Interviewer: The target is 6-carboxy-5,6,7,8-tetrahydropterin synthase from an Acidobacteriota bacterium: MFEVAYETTFCATHRLTRDGQPIEPNHGHDWRVEAVAAGRDLDGLGVVIDFEHLKKAVGEVAGRFHYGDLNSHPDLAGTSPSAEVVARYFFDEVRKGLGAEGRLLRRVRVWEAPGCSATYAE

The starting minibinder is: SIRERALRLAERILEAMRRLREEPSSRELFEALSELAEEYLRRPMFEAEFEEIQIVVALAQHRSRRLLERGESEELREFLSEMIERLARAIRAV

Modelled complex:
């Protein structure tokens, strides 16, 4: 089994909510995101997935939030955008962005600060 | 009024951002910006029209701290130029 990973960062504000109500002031993080695809078979170029394809899919999702706010983004409205919620959101959106190769996506890990991460896997 | 006080604090933050942009290695100027930002953010915003101000203030505090810590003076100057324009626009929109 081979694993292929791509990692990027974005800067965005968020705040956790309970029943739609903020429980803390809005604050910023330098978020780090790692997406991992895996497969047993290599294609005619000897790869599981093209790094540029994975990079483009992950970068498009990250670009939605850079210098923005997670809570006000339409796709996250009504959620408490914890690292766990962000990791699942990235997984779902990167999987869609990869089209047919989305089946190869294994996990997304998100750090909201050094040493503080959440992973979503299927 | 509470609105007028919030707008005056946002104007002070804007000026602090301008000063830091002129001296992007200054810890003293960053700390001044950070104190004002914390004061602004401590009181949850009450109206939708202040949402962009809150976002920019929170971004400015966090990102300036990180870029200053890393000694990234040119990147900090570029970042602050963008945030200054956003904040000035957001203040005018209220």

Designer: Every structure and binding effect here is computed, not measured.

Interviewer: In the binder's third helix, Ile55 touches target Asp69, while His62 lies against target Gly28, His29 and Asp30, hydrogen-bonding to the first and last. What happens to binding with I55N and H62F?

Designer: It is predicted to deteriorate sharply, with no reliable docking. Phenylalanine cannot make histidine's hydrogen bonds, though either swap could be responsible. The starting design remains the reference.

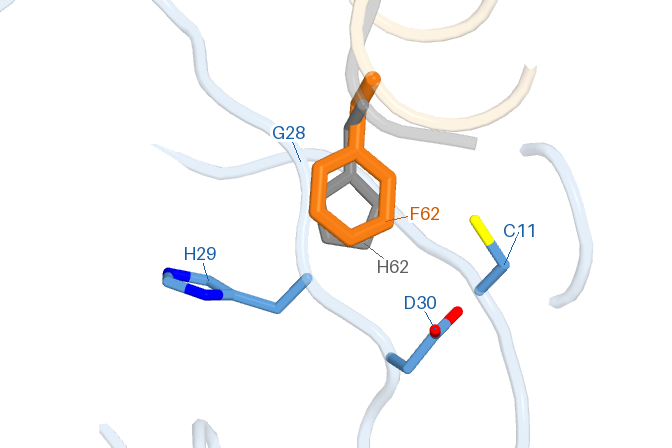
H62F beside target Gly28, His29 and Asp30, with the old side chain gray, the new one orange and target residues blue. Throughout, dashed lines are the polar contacts of just the one model drawn; the discussion ignores those that don't recur across predictions.

Interviewer: Binder Leu59 rests on target Ala12, Thr13 and Tyr67. How does L59Y, paired with I55N, change affinity?

Designer: It probably lowers it greatly, and the binder's placement is again uncertain. Tyrosine may be too bulky there, but both designs share I55N, which could explain both losses.

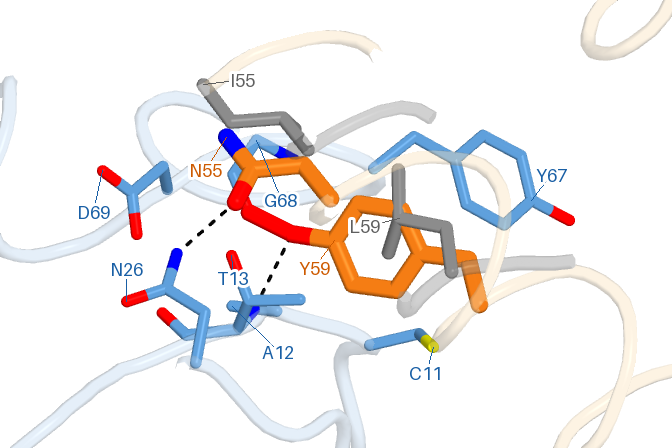
L59Y and I55N near target Ala12, Thr13, Tyr67 and Asp69.

Interviewer: Phe79, in the binder's fourth helix, leans on target Tyr67. Explain how F79R changes binding.

Designer: It severely erodes predicted binding, leaving no convincing complex. A flexible, charged chain is presumably a poor substitute for a hydrophobic ring against that tyrosine.

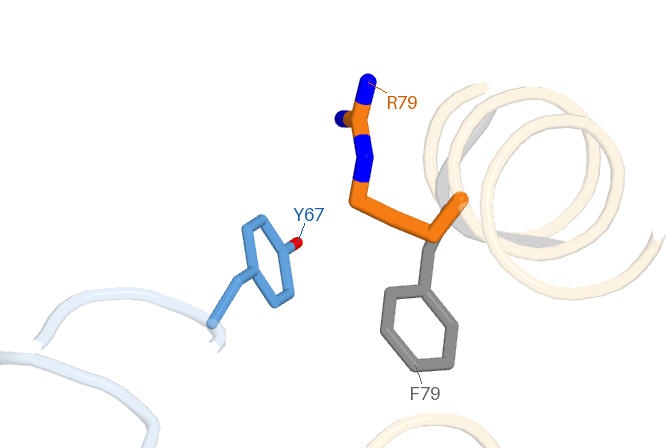
F79R beside target Tyr67.

Interviewer: Leu41, in the binder's second helix, grazes target Pro25 and Asn26. Before I order L41Y, does it hurt binding?

Designer: Yes, predicted binding suffers badly. Tyrosine brushes only Pro25, a change too small to explain the loss. The reference stands.

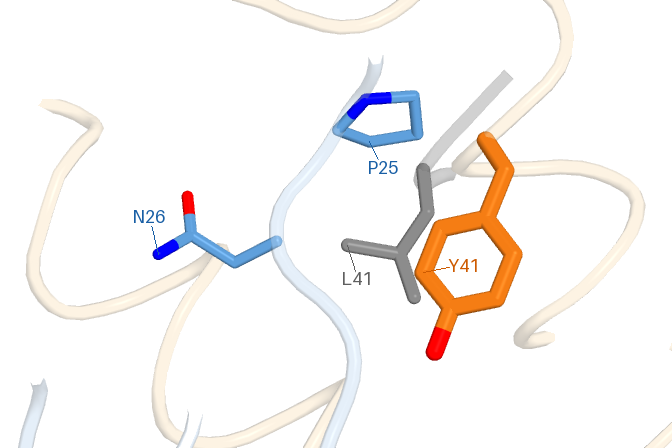
L41Y near target Pro25 and Asn26.

Interviewer: Binder Ser34 has no lasting target contact, and Ile55 meets target Asp69. Judge S34A with I55T: does binding drop?

Designer: No, it climbs in the prediction, making this the reference. Thr55 touches target Gly68 as well as Asp69, while Ala34 makes no steady contact. Threonine may suit that polar loop, or alanine may steady the second helix.

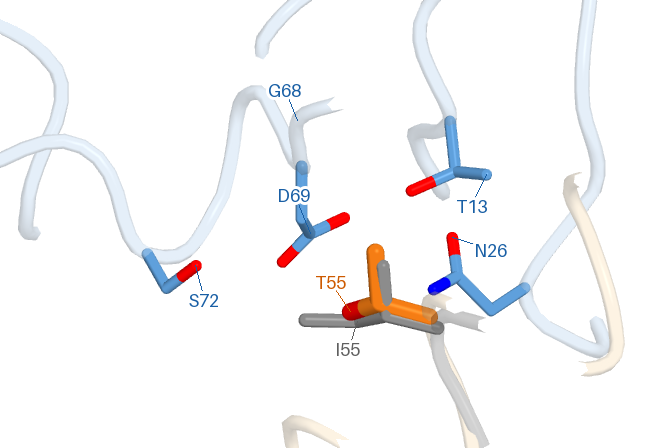
I55T near target Gly68 and Asp69.

Interviewer: Binder His62 hydrogen-bonds to target Gly28 and Asp30, and binder Arg70 forms a salt bridge with Asp30. Is H62R with R70D favourable?

Designer: No, it is predicted to be strongly unfavourable. Arg62 keeps the Gly28 bond, but both positions lose Asp30, and binder Ala58 and Arg63 give up contacts too. Taking two partners from that aspartate and adding negative charge nearby probably costs binding.

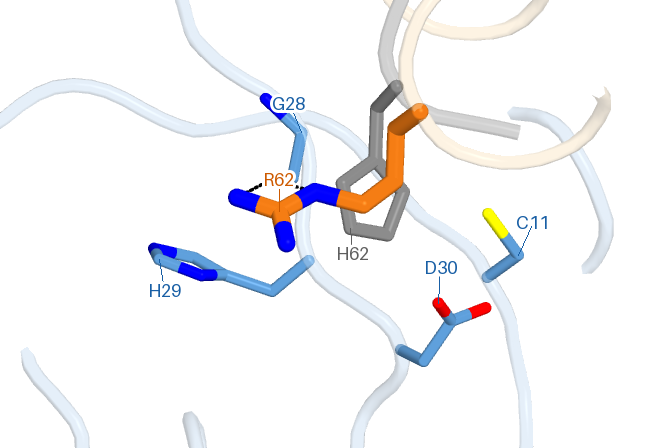
H62R beside target Gly28, His29 and Asp30.

Interviewer: Binder Leu59 covers target Cys11 through Thr13 and Tyr67. Binder Arg63 touches Cys11, pairs with target Asp30 and hydrogen-bonds to Tyr67. What happens with L59M and R63N?

Designer: Binding probably deteriorates a great deal. Met59 keeps leucine's partners and Asn63 still bonds to Tyr67, but binder positions 63 and 70 lose their Asp30 salt bridges. That loss or a poorer methionine fit could contribute; the pair doesn't separate them.

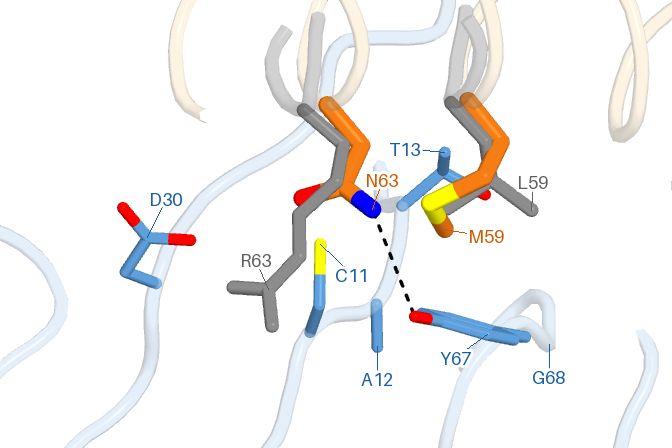
L59M and R63N near target Cys11, Thr13, Asp30 and Tyr67.

Interviewer: Binder Ala58 sits against target Thr13. How does A58S change affinity?

Designer: It probably lowers it, so the reference stays. Serine keeps Thr13 and adds hydrogen bonds to target Asn26, so the contacts don't explain the decline. Burying a hydroxyl may cost more than those bonds repay.

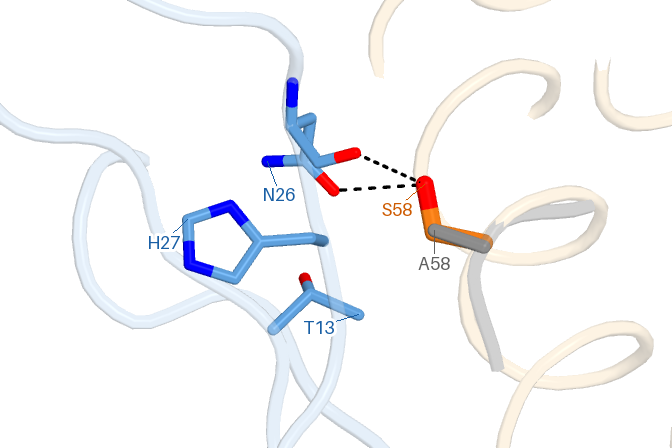
A58S near target Thr13, Asn26 and His27.

Interviewer: Val94, at the binder's C-terminus, has no regular target contact. Explain what V94A does.

Designer: It leaves predicted binding about as is. Alanine is likewise away from the interface, and the swap isn't carried forward.

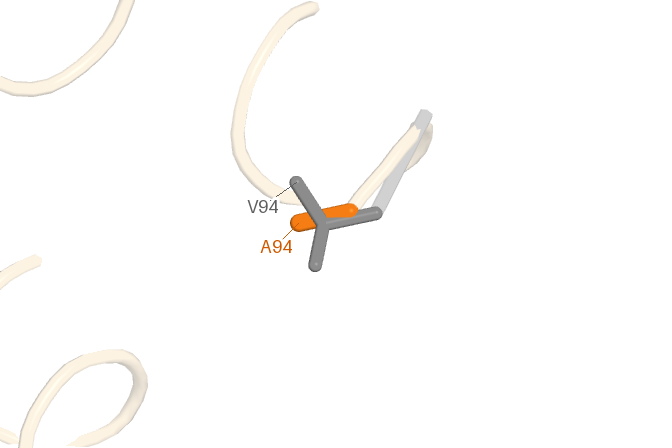
V94A, with no target residue close enough to draw.

Interviewer: Neither Arg5, in the binder's first helix, nor Phe46, in a binder loop, steadily touches the target. Before I order R5E with F46M, does the pair hurt?

Designer: No, it is predicted to help, and becomes the reference. Met46 skims target Arg15 and Pro22, Glu5 stays clear, and binder Arg70 loses its salt bridge to target Asp30. Flexible methionine may settle better against the target's loop, though neither swap is isolated.

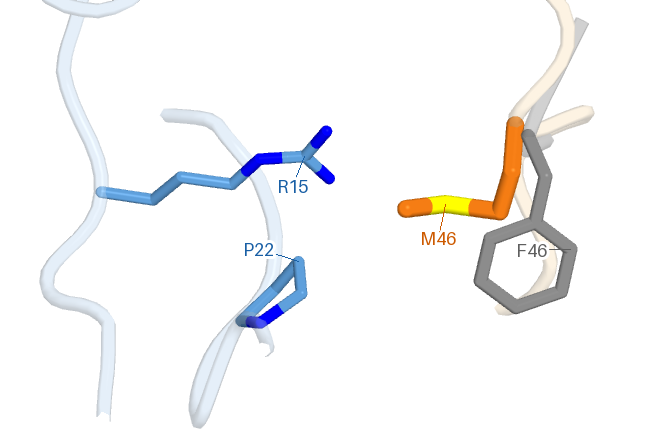
F46M near target Arg15 and Pro22.

Interviewer: Pro44, ending the binder's second helix, just brushes target Arg15. Judge P44F: does binding drop?

Designer: No, predicted binding rises, and this is the new reference. Phe44 makes no steady target contact, and binder Gln54 leaves target Asn26. But binder Met45 gains a backbone hydrogen bond to Arg15 and settles on target Pro22 and Glu24. Removing proline's constraint may let the binder's loop reposition.

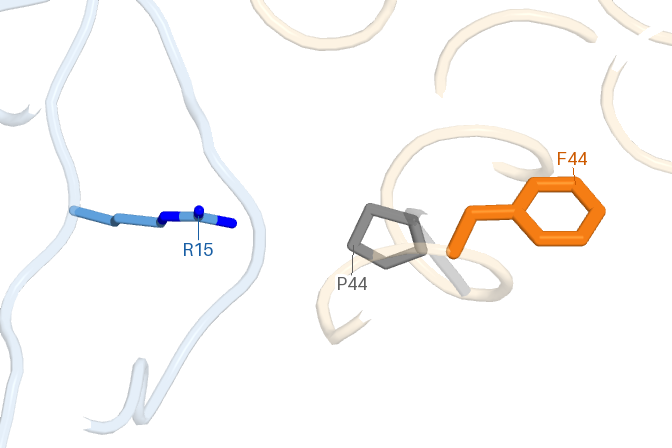
P44F near target Arg15.

Interviewer: Binder His62 still bonds to target Gly28 and Asp30, while Arg70 now only grazes Asp30. Is H62Q with R70A favourable?

Designer: No, the prediction is unfavourable. Gln62 lies on target Gly28 and His29 without the hydrogen bonds, and Ala70 loses touch. Since Arg70 was already marginal, I suspect the histidine matters more.

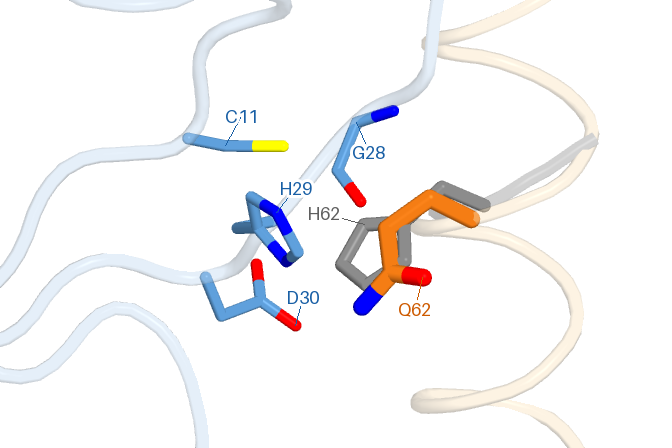
H62Q beside target Gly28, His29 and Asp30.

Interviewer: Arg86, in the binder's fourth helix, hydrogen-bonds to target Tyr67's backbone. What happens with R86L?

Designer: Binding probably falls steeply. Leucine has no side-chain donor and loses contact. Binder Glu51 gains a salt bridge to target Arg15, and Thr55 a hydrogen bond to target Asn26, apparently without compensating.

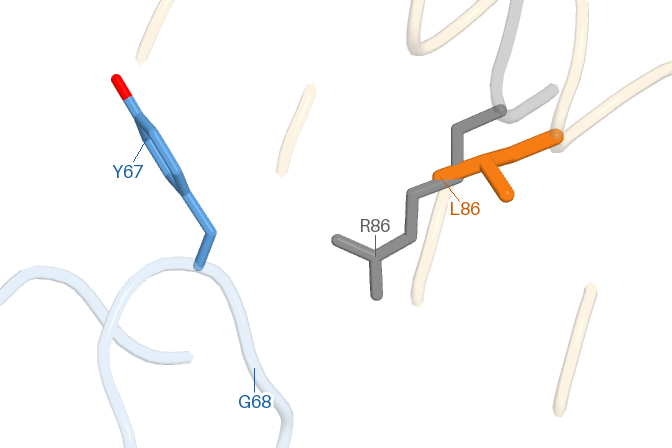
R86L near target Tyr67 and Gly68.

Interviewer: Binder Met45 spans target Pro22 through Pro25 and bonds through its backbone to target Arg15, which also hydrogen-bonds to binder Gln54. How do M45I and Q54T change affinity?

Designer: They probably lower it substantially. Ile45 keeps the backbone bond but misses target Ile23, and Thr54 trades Arg15 for a glancing touch on target Asn26. Both branched replacements may lack the reach.

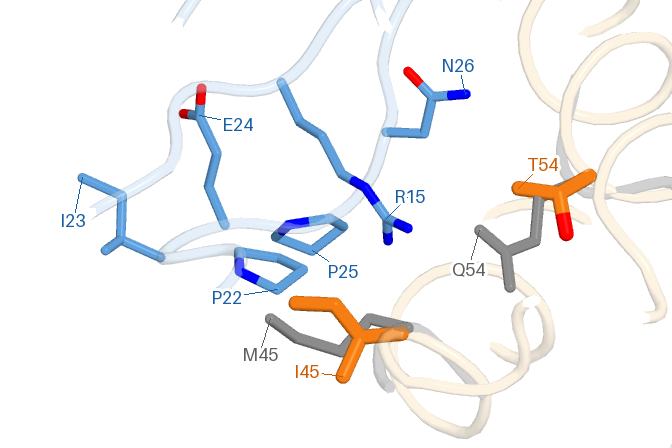
M45I and Q54T near target Arg15 and Pro22 through Asn26.

Interviewer: Beside Met45 on that same target loop, binder Met46 rests on Pro22. Explain the effect of M45A with M46E.

Designer: The pair heavily erodes predicted binding. Ala45 retains only the backbone bond to target Arg15, and Glu46 has no stable contact. The methionines' nonpolar packing seems to supply what that bond alone cannot.

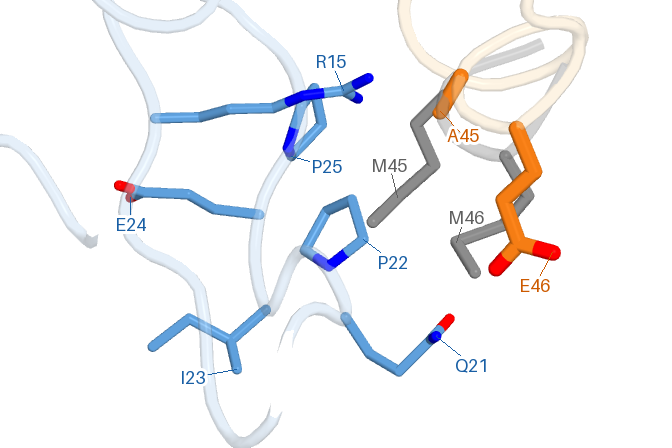
M45A and M46E near target Arg15 and Pro22 through Pro25.

Interviewer: Binder Arg63 touches target Cys11 and pairs with Asp30; binder Glu82 skims target Tyr67. Before I order R63E with E82D, does it hurt?

Designer: No, it's predicted to be essentially neutral, and the reference is unchanged. Glu63 sits near the like-charged Asp30 but touches and hydrogen-bonds to Tyr67. Asp82 loses contact, while binder Glu51 reaches target Ser72. The gains may offset the repulsion, and Arg63's salt bridge looks dispensable here.

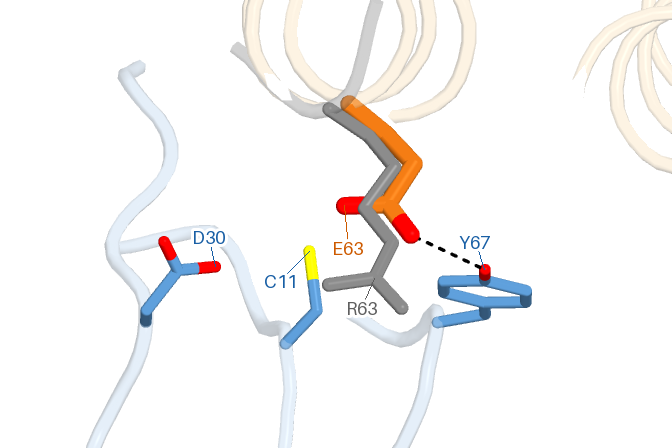
R63E near target Cys11, Asp30 and Tyr67.

Interviewer: Return to binder Met45, lying along target Pro22 through Pro25. Judge M45D alone: does binding drop?

Designer: Yes, it drops in the prediction. Asp45 forms a salt bridge with target Arg15 but gives up the loop packing, and binder Met46, Gln54 and Ala58 lose contacts, though Gln54 regains target Asn26. One charge pair apparently cannot replace that broad surface.

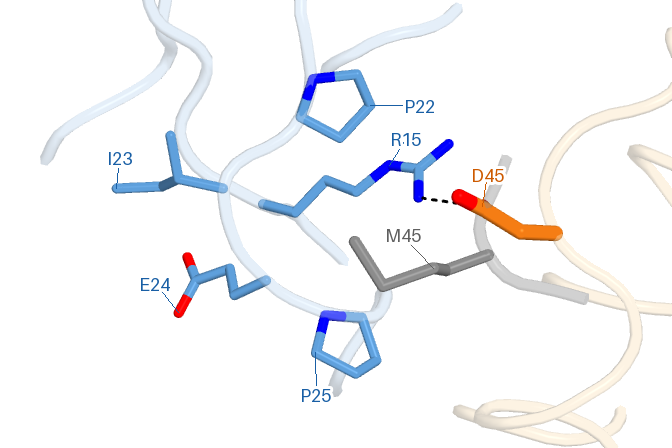
M45D near target Arg15 and Pro22 through Pro25.

Interviewer: Binder His62 bonds to the backbones of target Gly28 and Asp30, and binder Arg86 to that of target Tyr67. Is H62N with R86F favourable?

Designer: No, it is expected to be very unfavourable. Asn62 keeps one Asp30 hydrogen bond but neither backbone bond, and Phe86 merely brushes Tyr67. Given R86L, losing the arginine could be enough.

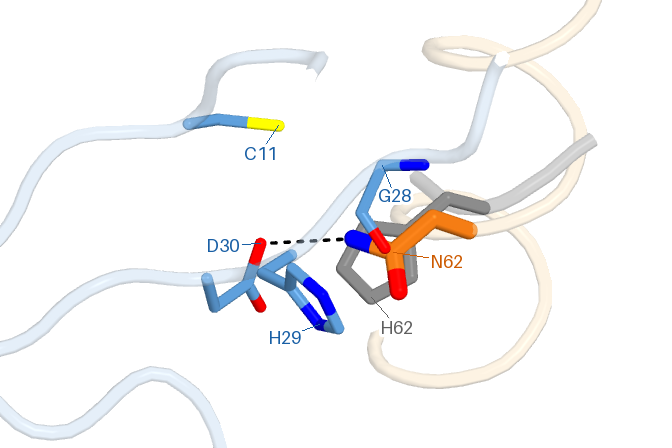
H62N beside target Gly28, His29 and Asp30.

Interviewer: Binder Leu41 still only grazes target Pro25 and Asn26. What happens with L41I?

Designer: Binding probably deteriorates sharply. Isoleucine rests on Pro25, but binder Met45, Gln54 and Ala58 lose target Pro22, Arg15 and Thr13, respectively. Taken with L41Y, this suggests leucine's shape helps position its neighbours.

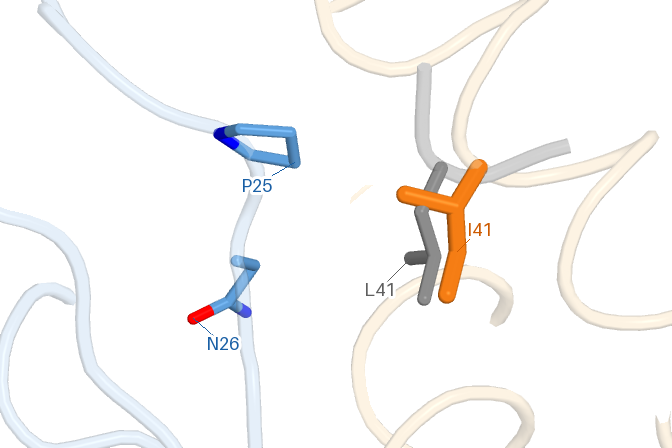
L41I near target Pro25 and Asn26.

Interviewer: Which design comes out best?

Designer: The one carrying R5E, S34A, P44F, F46M and I55T. It is predicted to bind far better than the start, with a confidently modelled interface: SIREEALRLAERILEAMRRLREEPSSRELFEALAELAEEYLRRFMMEAEFEEIQTVVALAQHRSRRLLERGESEELREFLSEMIERLARAIRAV

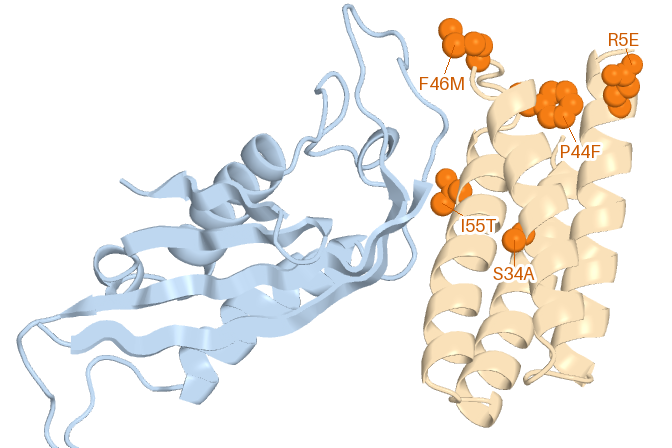
The final complex, with the target pale blue, the binder pale orange and side chains differing from the start as orange spheres.

Interviewer: What does this target want from a binder?

Designer: The predictions favour a third helix laid across the target's strands, with histidine at 62 bonding to Gly28 and Asp30, alanine at 58 against Thr13, and leucine at 59 reaching Tyr67. Binder Arg63 and Arg66 pair with Asp30, though position 63 can tolerate change. Target Tyr67 favours phenylalanine at binder position 79 and arginine at 86 for its backbone.

Along target Arg15 and Pro22 through Pro25, the predictions favour binder methionines at 45 and 46, supported by Leu41, Gln54 and phenylalanine in place of Pro44. Threonine at 55 suits the surface near target Asp69, although its support, like that for His62, Leu59, Met46 and Gln54, comes from paired swaps.

They argue against charge at binder positions 45 and 79, a hydroxyl at 58, reshaping Leu41, and giving up the backbone hydrogen bonds of His62 or Arg86.